# Side-chain swaps in a minibinder against TeaD

The target was TeaD, a TRAP-T-associated universal stress protein from Methanobrevibacter, possibly represented here by a single domain.

Target sequence: MYNKILLPTDGSEFAEKAEKHALFIAEASGAEIIALSVVETSFSIGLPSDDTIFHINQLLKKESEKNLQRVEKIREEANSNVKMTLKVDEGSPAEVILDNITKENIDLVIMGSSGKSGFDKFIMGSVAEKVVKAAKCSVLLAQ

Starting binder, 79 residues: SKEEEKEKAKKVKKYVFDLVEEGYEKGEFKNKKDVDEFMEEVKEIFKKSNLDKDLRRELYKVYPVIKKVLLYFVKKKNN

Computed backbone of the complex, before any changes:
Amino acid sequence: MYNKILLPTDGSEFAEKAEKHALFIAEASGAEIIALSVVETSFSIGLPSDDTIFHINQLLKKESEKNLQRVEKIREEANSNVKMTLKVDEGSPAEVILDNITKENIDLVIMGSSGKSGFDKFIMGSVAEKVVKAAKCSVLLAQ
Amino acid sequence: SKEEEKEKAKKVKKYVFDLVEEGYEKGEFKNKKDVDEFMEEVKEIFKKSNLDKDLRRELYKVYPVIKKVLLYFVKKKNN
Repeated sequence: MYNKILLPTDGSEFAEKAEKHALFIAEASGAEIIALSVVETSFSIGLPSDDTIFHINQLLKKESEKNLQRVEKIREEANSNVKMTLKVDEGSPAEVILDNITKENIDLVIMGSSGKSGFDKFIMGSVAEKVVKAAKCSVLLAQ
Repeated sequence: SKEEEKEKAKKVKKYVFDLVEEGYEKGEFKNKKDVDEFMEEVKEIFKKSNLDKDLRRELYKVYPVIKKVLLYFVKKKNN
């Protein structure tokens, strides 16, 4: 049914729930998973110097790598043999996700419904909303 | 000199980012209170740097971005 699943992750509990759904579906369908972490470049917009932008991006890159290592650890703890590729891209999260859908021939995106709520309310995140509205494939929002 | 002031500003920024990285690696940013306390320390570092007004203004453009990024990291963990 599915051949390639895109799993955007930001290290949140919602992203962990999304991964569990992705592993189950990939096992059932024989799909491979691309786990994607996005280094969000919007944090550095308007900064006055390249060295400052570099430092901000390095912090964000460390966080992205940590998030992907956690994704791999969850797969290992589940004893899953699903083929999983870990990928880091830079840019605006929604745009990067949509570009990956096209470039990697993704047929299902599985993502958390809210990954960045300081008060943990059930409000669809702006990234998820943009992806659902524009994706040319199926999208599963895990809760 | 002008070049000495710019180099001093780079060293102040590097010092602050080294502190951020160390705190991040040691898990010192667990909640908003931790971030706020750290950012007060950053503000004092910038103030004590004795850089000229234009370079200080440039550092204060970096301050809210550091805070925003650290709060972003903390919100994921408190979810």

The site on the target included hydrophobic Phe43, Leu47, Ile56, Leu59 and Leu60, bordered by charged Asp10, Asp51, Lys62, Glu63 and Lys66. The binder faced it with helices 1 and 3, and all swaps were made in the binder. Every structure, and every gain, loss or lack of change described here, was calculated rather than measured.

## The polar rim and the face of helix 1

The first design was Glu25Gly + Glu58Tyr + Lys61Gly. Glu25 had formed a salt bridge with target Lys62, while Glu58 and Lys61 grazed the target loop at Pro48. Predicted binding was weaker than for the start. Tyr58 lay against target Pro48 and hydrogen-bonded to Asp50 and Thr52, but neither glycine held a contact. The lost bridge and glycine's poor helix propensity may have outweighed the additions.

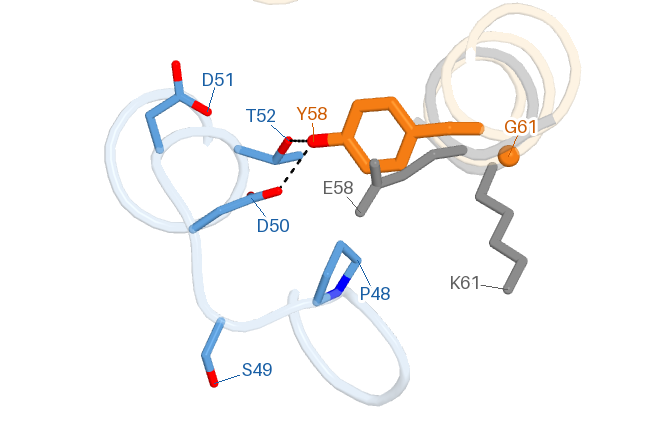
Glu58Tyr and Lys61Gly beside target Pro48, Asp50 and Thr52, with old side chains gray, new ones orange and target residues blue. Here and below, any dashes link polar atoms that lie close in one sampled model; the text goes by what most predictions agree on, which may be fewer bonds.

Glu25Asp + Lys77Arg shortened the partner of target Lys62 and replaced a lysine lying near the like-charged target Lys66. Predicted binding was improved, and this became the running best. Asp25 kept the bridge, and Arg77, though still near Lys66, added one to target Glu63. Binder Tyr24 also settled against target Lys62. Arginine's longer reach may have helped, but neither swap was tested alone.

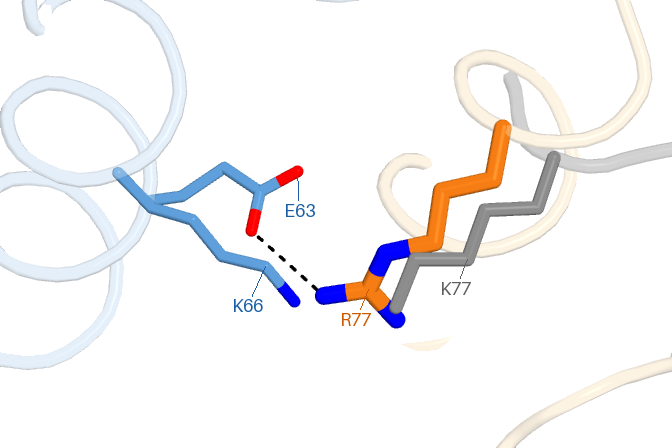
Lys77Arg with target Glu63 and Lys66.

Next came Phe17Lys + Ile66Asn + Tyr72Trp + Asn79Glu. Phe17 had rested on target Thr52, His55 and Ile56, Ile66 had brushed Ile56, Tyr72 had covered Phe43, and Asn79 had shared a backbone hydrogen bond with target Glu13. The set was predicted to be severely damaging, and no reliable complex emerged. Putting a charge into the largely nonpolar contact of Phe17 was one plausible cause.

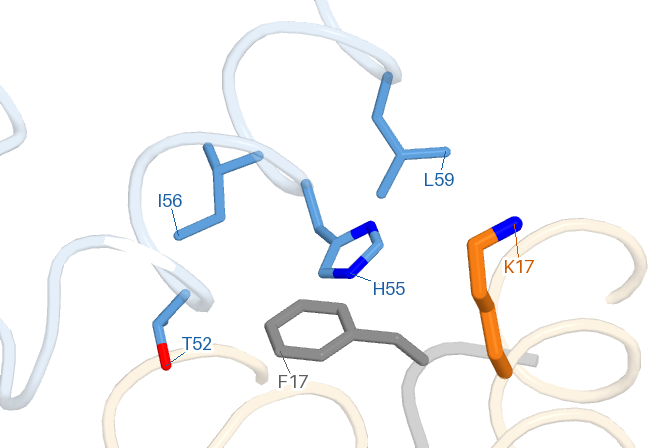
Phe17Lys with target Thr52, His55, Ile56 and Leu59.

Val20Leu + Glu21Gln altered a contact with target Leu59 and a salt bridge to target Lys62. Predicted binding was essentially unchanged, so the running best stayed. Leu20 still met Leu59, Gln21 leaned on Lys62, and binder Tyr24 gained a hydrogen bond to the backbone of target Glu63. The charge at position 21 seemed dispensable, perhaps because binder Asp25 also paired with Lys62.

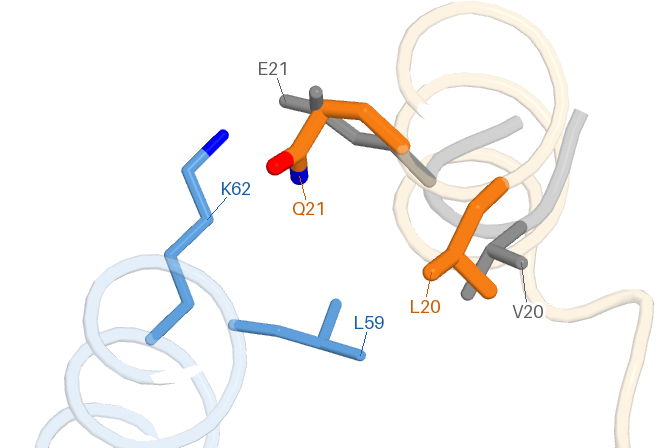
Glu21Gln and Val20Leu with target Leu59 and Lys62.

## Around target Phe43 and Asp51

Lys68Leu + Val69Tyr + Tyr72Trp replaced the binder side chains surrounding target Phe43. Predicted binding was far weaker, with no dependable placement of the binder. Larger rings at both 69 and 72 may have overfilled the space.

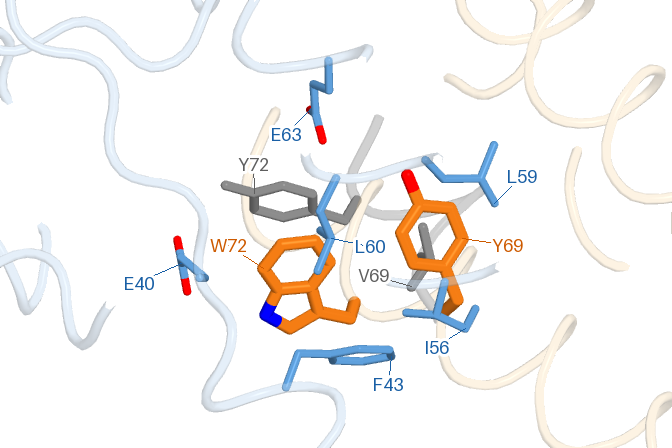
Val69Tyr and Tyr72Trp with target Phe43, Ile56, Leu59 and Leu60.

In Lys13Arg + Val65Trp, the old lysine had bridged to target Asp51 and hydrogen-bonded to Ser49 and Thr52, while the valine had sat against target Leu47 and Ile56. The pair was predicted to be strongly deleterious. Arg13 kept the bridge without those hydrogen bonds. Trp65 left Ile56 for target Gly46, Leu47 and Pro48, suggesting that its ring did not fit the valine's space, and binder Lys76 lost its bridge to target Asp10.

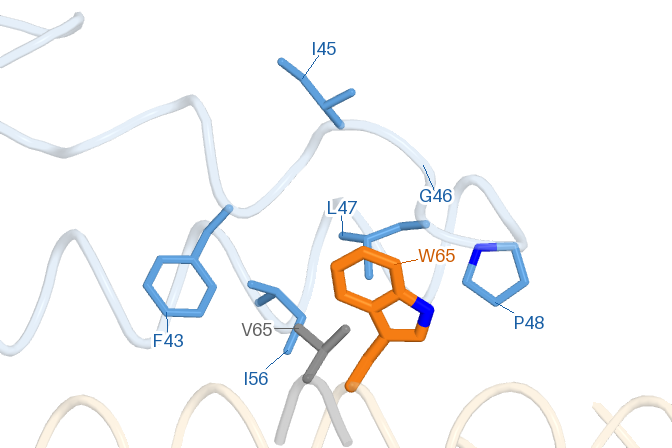
Val65Trp with target Gly46, Leu47, Pro48 and Ile56.

Lys13Phe + Phe73Tyr changed the same lysine and the ring lying across target Leu59, Leu60 and Glu63. Predicted binding fell sharply, and the model found no trustworthy complex. A hydroxyl beside the leucines could have been costly, as could a bulky ring among the lysine's polar partners.

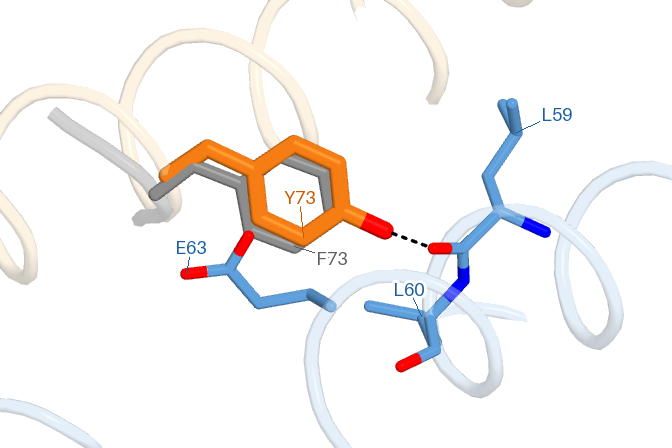
Phe73Tyr with target Leu59, Leu60 and Glu63.

Lys13Val + Glu21Asn + Asp54Lys replaced the partners of target Asp51 and Lys62, along with an aspartate that had no stable target contact. The combination was predicted to be neutral and was not kept. Val13 nestled against target Thr52, Asn21 hydrogen-bonded to Lys62, and Lys54 stayed clear of the target. These smaller contacts apparently made up for the lost salt bridges.

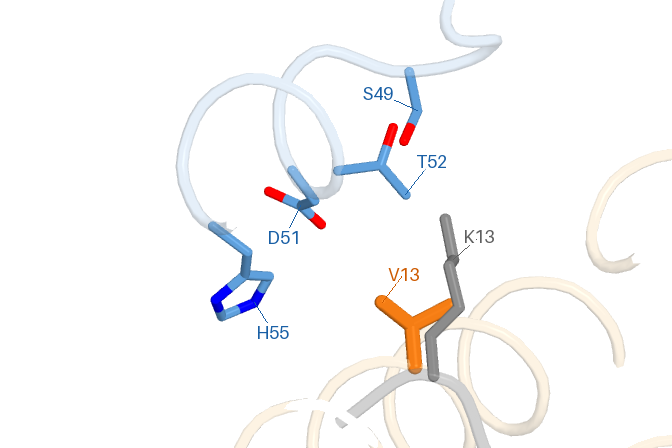
Lys13Val with target Ser49, Asp51 and Thr52.

Gly27Asp + Lys61Ala + Tyr72His involved a loop glycine with no lasting contact, a lysine grazing target Leu47, and the tyrosine on target Phe43. Predicted binding was stronger, making this the running best. His72 maintained the Phe43 contact, Ala61 still grazed Leu47, and Asp27 just reached target Lys66. Binder Tyr24 gained a hydrogen bond to the backbone of target Glu63. An acid near Lys66 and a compact ring on Phe43 were both plausible contributors.

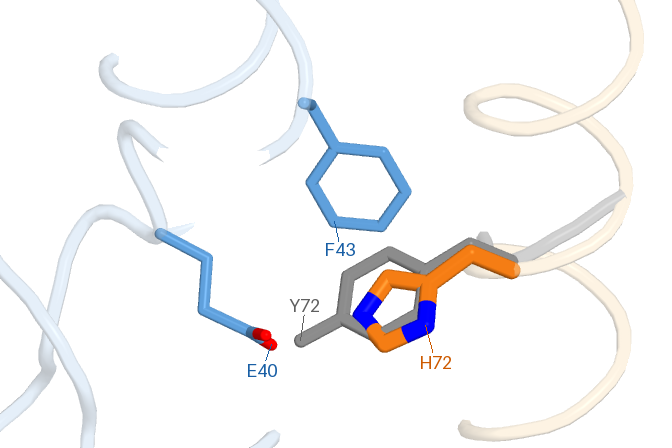
Tyr72His with target Glu40 and Phe43.

## Along the target helix from Ile56 to Glu63

Tyr24Phe + Asp25Ile + Val65Leu followed. Tyr24 had lain along target Leu59, Lys62 and Glu63, hydrogen-bonding to the last; Asp25 had paired with Lys62; and Val65 had touched target Leu47 and Ile56. These swaps were predicted to be highly damaging, leaving the binding arrangement uncertain. Removing the hydroxyl and the carboxylate probably deprived the target's charged rim of partners, though Leu65 may have contributed.

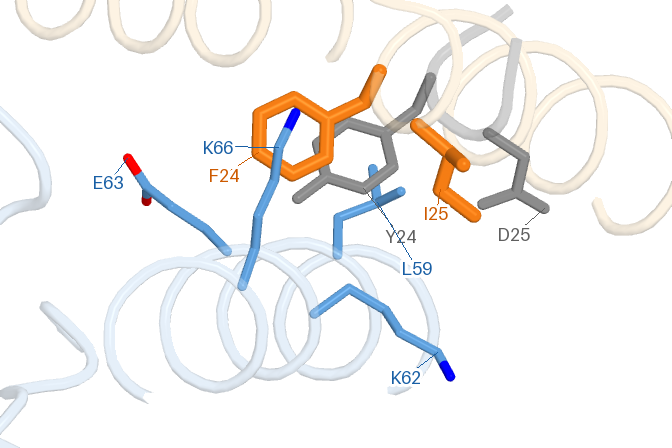
Tyr24Phe and Asp25Ile with target Leu59, Lys62 and Glu63.

Val69Ala + Lys75Ala trimmed a valine touching target Phe43 and Leu59 and a lysine close to target Lys116. Predicted binding was greatly reduced, with no convincing complex. Since removing a like-charge neighbor should cost little, lost hydrophobic packing at 69 seemed the likelier cause.

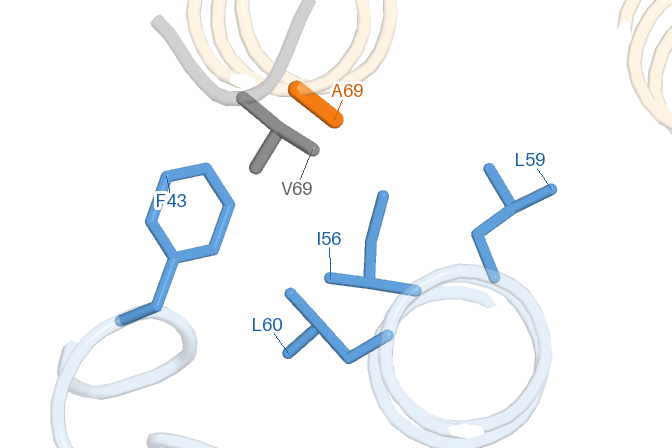
Val69Ala with target Phe43, Ile56, Leu59 and Leu60.

In Glu21Val + Asp27Gln + Glu58Lys + Phe73Leu, the acids had made only glancing contact with target Lys62, Lys66 and Pro48, respectively, while Phe73 had spanned target Leu59, Leu60 and Glu63. Predicted binding was much weaker. Val21 met Lys62, Gln27 and Lys58 held no contacts, and Leu73 no longer reached Leu60. Binder Val69 also lost target Leu59, and binder Lys76 its bridge to target Asp10. Thinner coverage of the leucines may explain part of the drop.

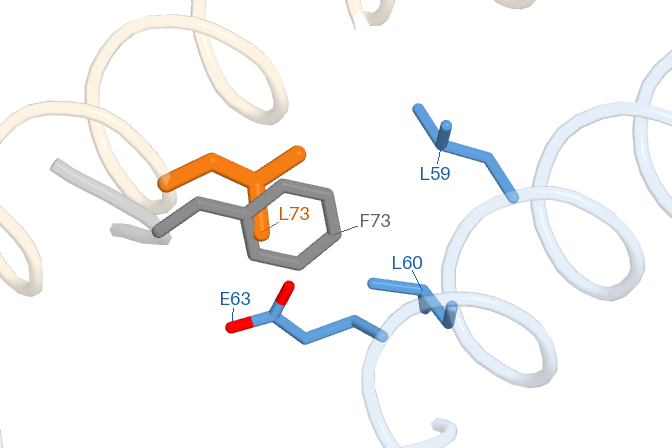
Phe73Leu with target Leu59, Leu60 and Glu63.

Lys13Gln + Val65Met revisited the lysine paired with target Asp51 and the valine against target Leu47 and Ile56. This design was predicted to be deleterious. Gln13 retained only a hydrogen bond to target Thr52. Met65 kept the valine's partners and added target Phe43, and binder Asp27 bridged to target Lys66. The contacts did not clearly explain the decline, since losing the Asp51 bridge had been tolerated earlier.

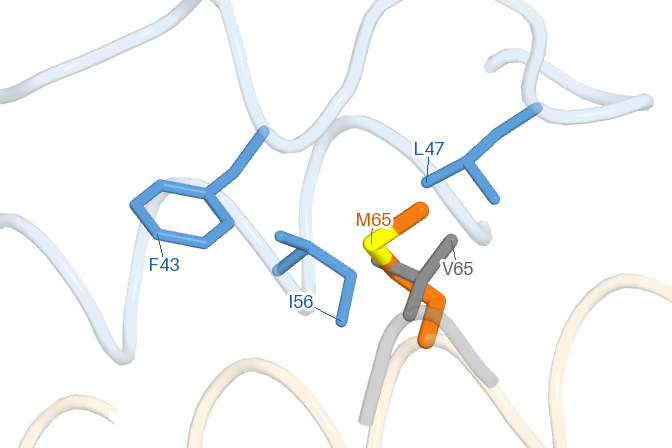
Val65Met with target Phe43, Leu47 and Ile56.

## Helix 3 and its neighbors

Lys68Glu + Lys75Gln replaced lysines lying against target Phe43 and near target Lys116. The swaps were predicted to be tolerated, without displacing the running best. Glu68 still rested on Phe43, suggesting that the side chain's carbon stem mattered more than its charge. Gln75 had no persistent contact, which strengthened the suspicion that Val69Ala had caused the earlier loss.

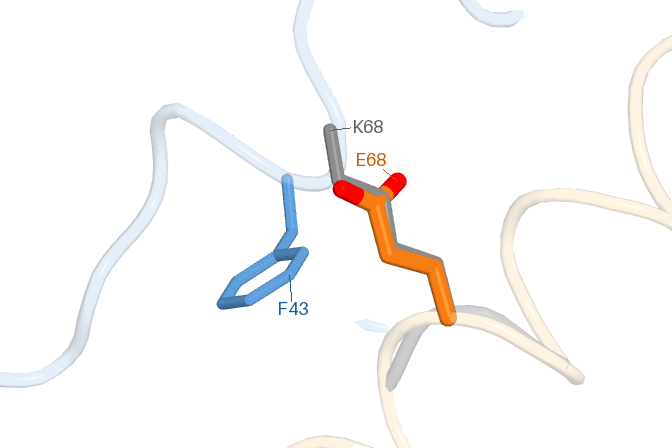
Lys68Glu with target Phe43.

Glu40Lys + Val65Gly + His72Ser changed a helix 2 residue away from the target, the valine on target Leu47 and Ile56, and the ring on target Phe43. Predicted binding was reduced. Lys40 made no contact and Ser72 still touched Phe43, but Gly65 only skimmed the valine's partners, and binder Lys76 lost its bridge to target Asp10. Glycine probably left a gap and loosened the helix.

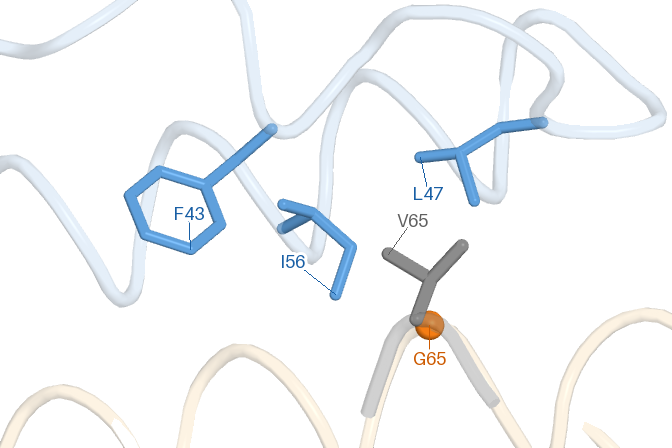
Val65Gly with target Phe43, Leu47 and Ile56.

Phe17Lys + Tyr24Phe + Lys68Tyr + Val69Ala touched both helices. Phe17 had covered target His55 and Ile56, Tyr24 had hydrogen-bonded to target Glu63, and Lys68 and Val69 had flanked target Phe43. Predicted binding was far weaker, and the binder could not be placed with confidence. All but Lys68Tyr had appeared in earlier steep losses, so no single cause could be assigned.

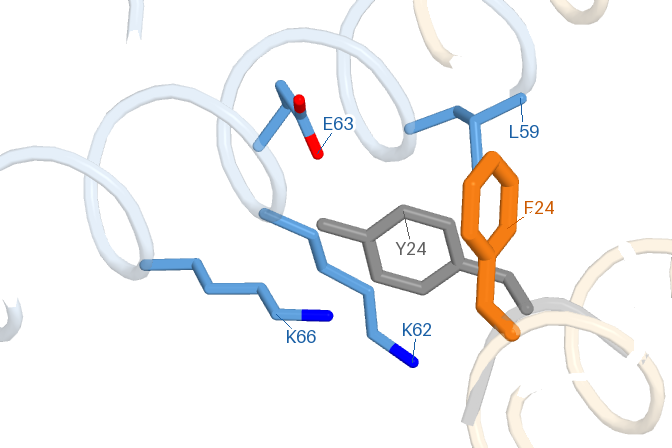
Tyr24Phe, laid onto the earlier design's pose, with target Leu59, Lys62 and Glu63.

With Asp27Asn + Val65Leu + Lys76Tyr + Arg77Gln, the old residues had contacted target Lys66 lightly, rested on Leu47 and Ile56, bridged to Asp10, and bridged to Glu63, respectively. The set was predicted to be very damaging. Asn27 and Leu65 kept similar contacts, but Tyr76 lay against target Ser12 and Lys116, and Gln77 disengaged. The binder shifted, with its Tyr24 losing target Leu59 and the hydrogen bonds to Glu63. The two bridges may have helped hold it in register.

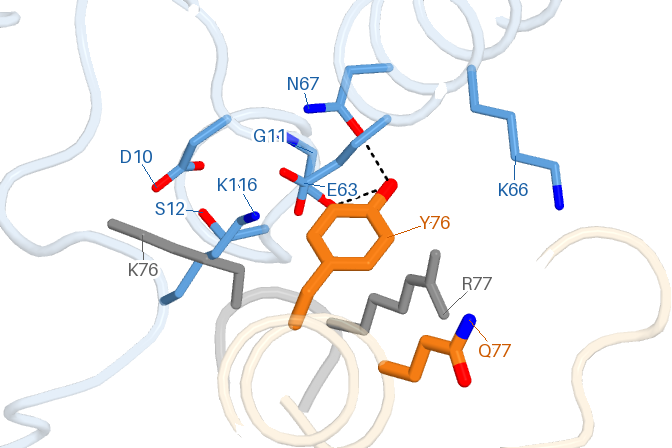
Lys76Tyr and Arg77Gln with target Asp10, Ser12, Glu63 and Lys116.

## Contacts near target Asp51 and Leu59

Ala9Arg + Lys10Glu + Lys13Val + Glu21Asn changed two residues without steady contacts, the lysine paired with target Asp51, and a glutamate grazing target Lys62. The combination was predicted to be beneficial and became the running best. Arg9 took over the Asp51 bridge, despite the like-charged Glu10 nearby. Val13 met target Thr52, which binder Phe17 left, and Asn21 hydrogen-bonded to Lys62. Binder Val62 and Val69 gained target Leu47 and Ile56, respectively. Because the swaps at 13 and 21 had been part of a neutral design, Arg9 was a plausible source of the gain, though it was not isolated.

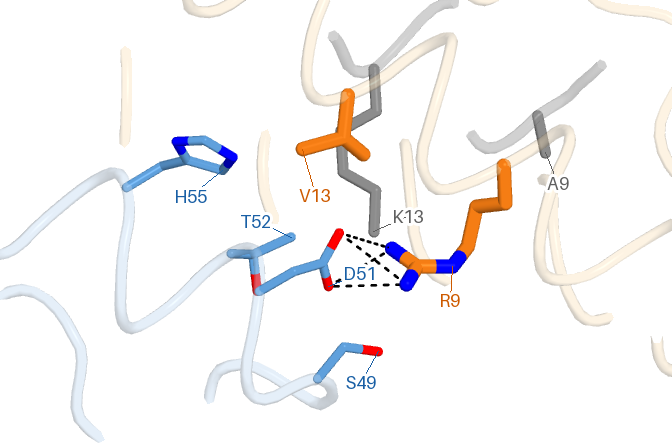
Lys13Val and Ala9Arg with target Ser49, Asp51 and Thr52.

Asp25Tyr + Val69Gly + His72Leu + Phe73His replaced the acid bridging to target Lys62 and the helix 3 cluster covering target Phe43, Ile56, Leu59 and Leu60. Predicted binding was drastically reduced, and no credible complex was obtained. Emptying position 69 while making 73 more polar probably undermined the hydrophobic center.

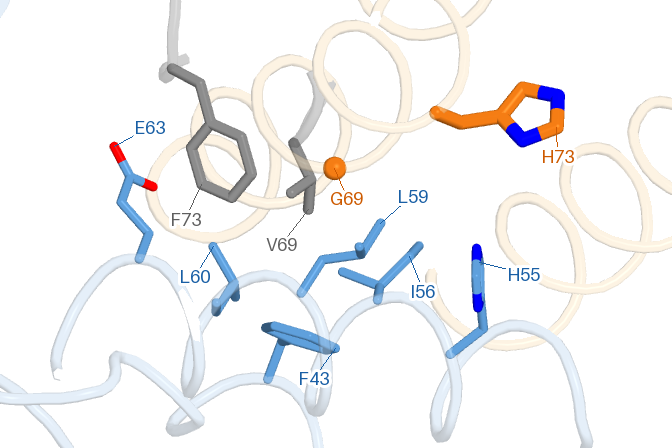
Val69Gly and Phe73His with target Phe43, Ile56, Leu59 and Leu60.

## The resulting interface

The best design overall carried Ala9Arg + Lys10Glu + Lys13Val + Glu21Asn + Glu25Asp + Gly27Asp + Lys61Ala + Tyr72His + Lys77Arg. Its predicted binding was far stronger than the start's, and its interface was modelled with confidence.

Final sequence: SKEEEKEKREKVVKYVFDLVNEGYDKDEFKNKKDVDEFMEEVKEIFKKSNLDKDLRRELYAVYPVIKKVLLHFVKKRNN

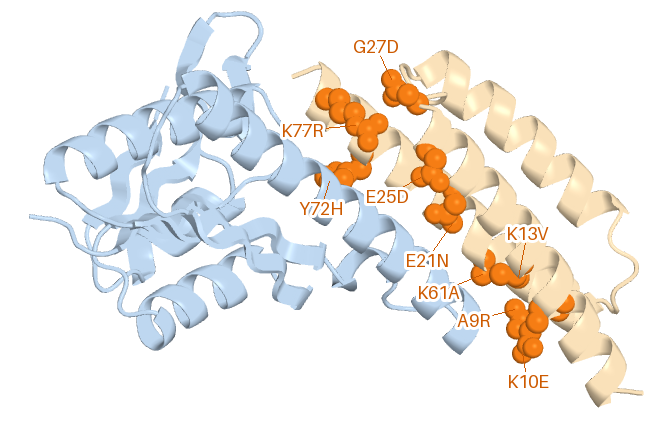
The final complex, with the target pale blue, the binder pale orange and side chains differing from the start as orange spheres.

The predictions favored a snug hydrophobic center, with binder Phe17 on target His55 and Ile56, Val65 on target Leu47 and Ile56, and Val69 and Phe73 over target Leu59 and Leu60. They also favored binder Tyr24, with its hydrogen bond to target Glu63. Every design altering one of these positions had weaker predicted binding, although always alongside other swaps. Target Phe43 was well served by binder Val69, a compact His72 and a long side chain of either charge at 68.

At the rim, the predictions favored complementary charges: binder Arg9 with target Asp51, Asp25 with target Lys62, Lys76 with target Asp10, and Arg77 with target Glu63. Binder position 13 accepted valine, 20 accepted leucine, and 21 accepted a neutral amide. The predictions argued against resizing Val65 or Val69, putting tryptophan at 72, adding polarity at 17 or 73, placing glycine in the contact helices, and stripping the polar groups from 24 and 25.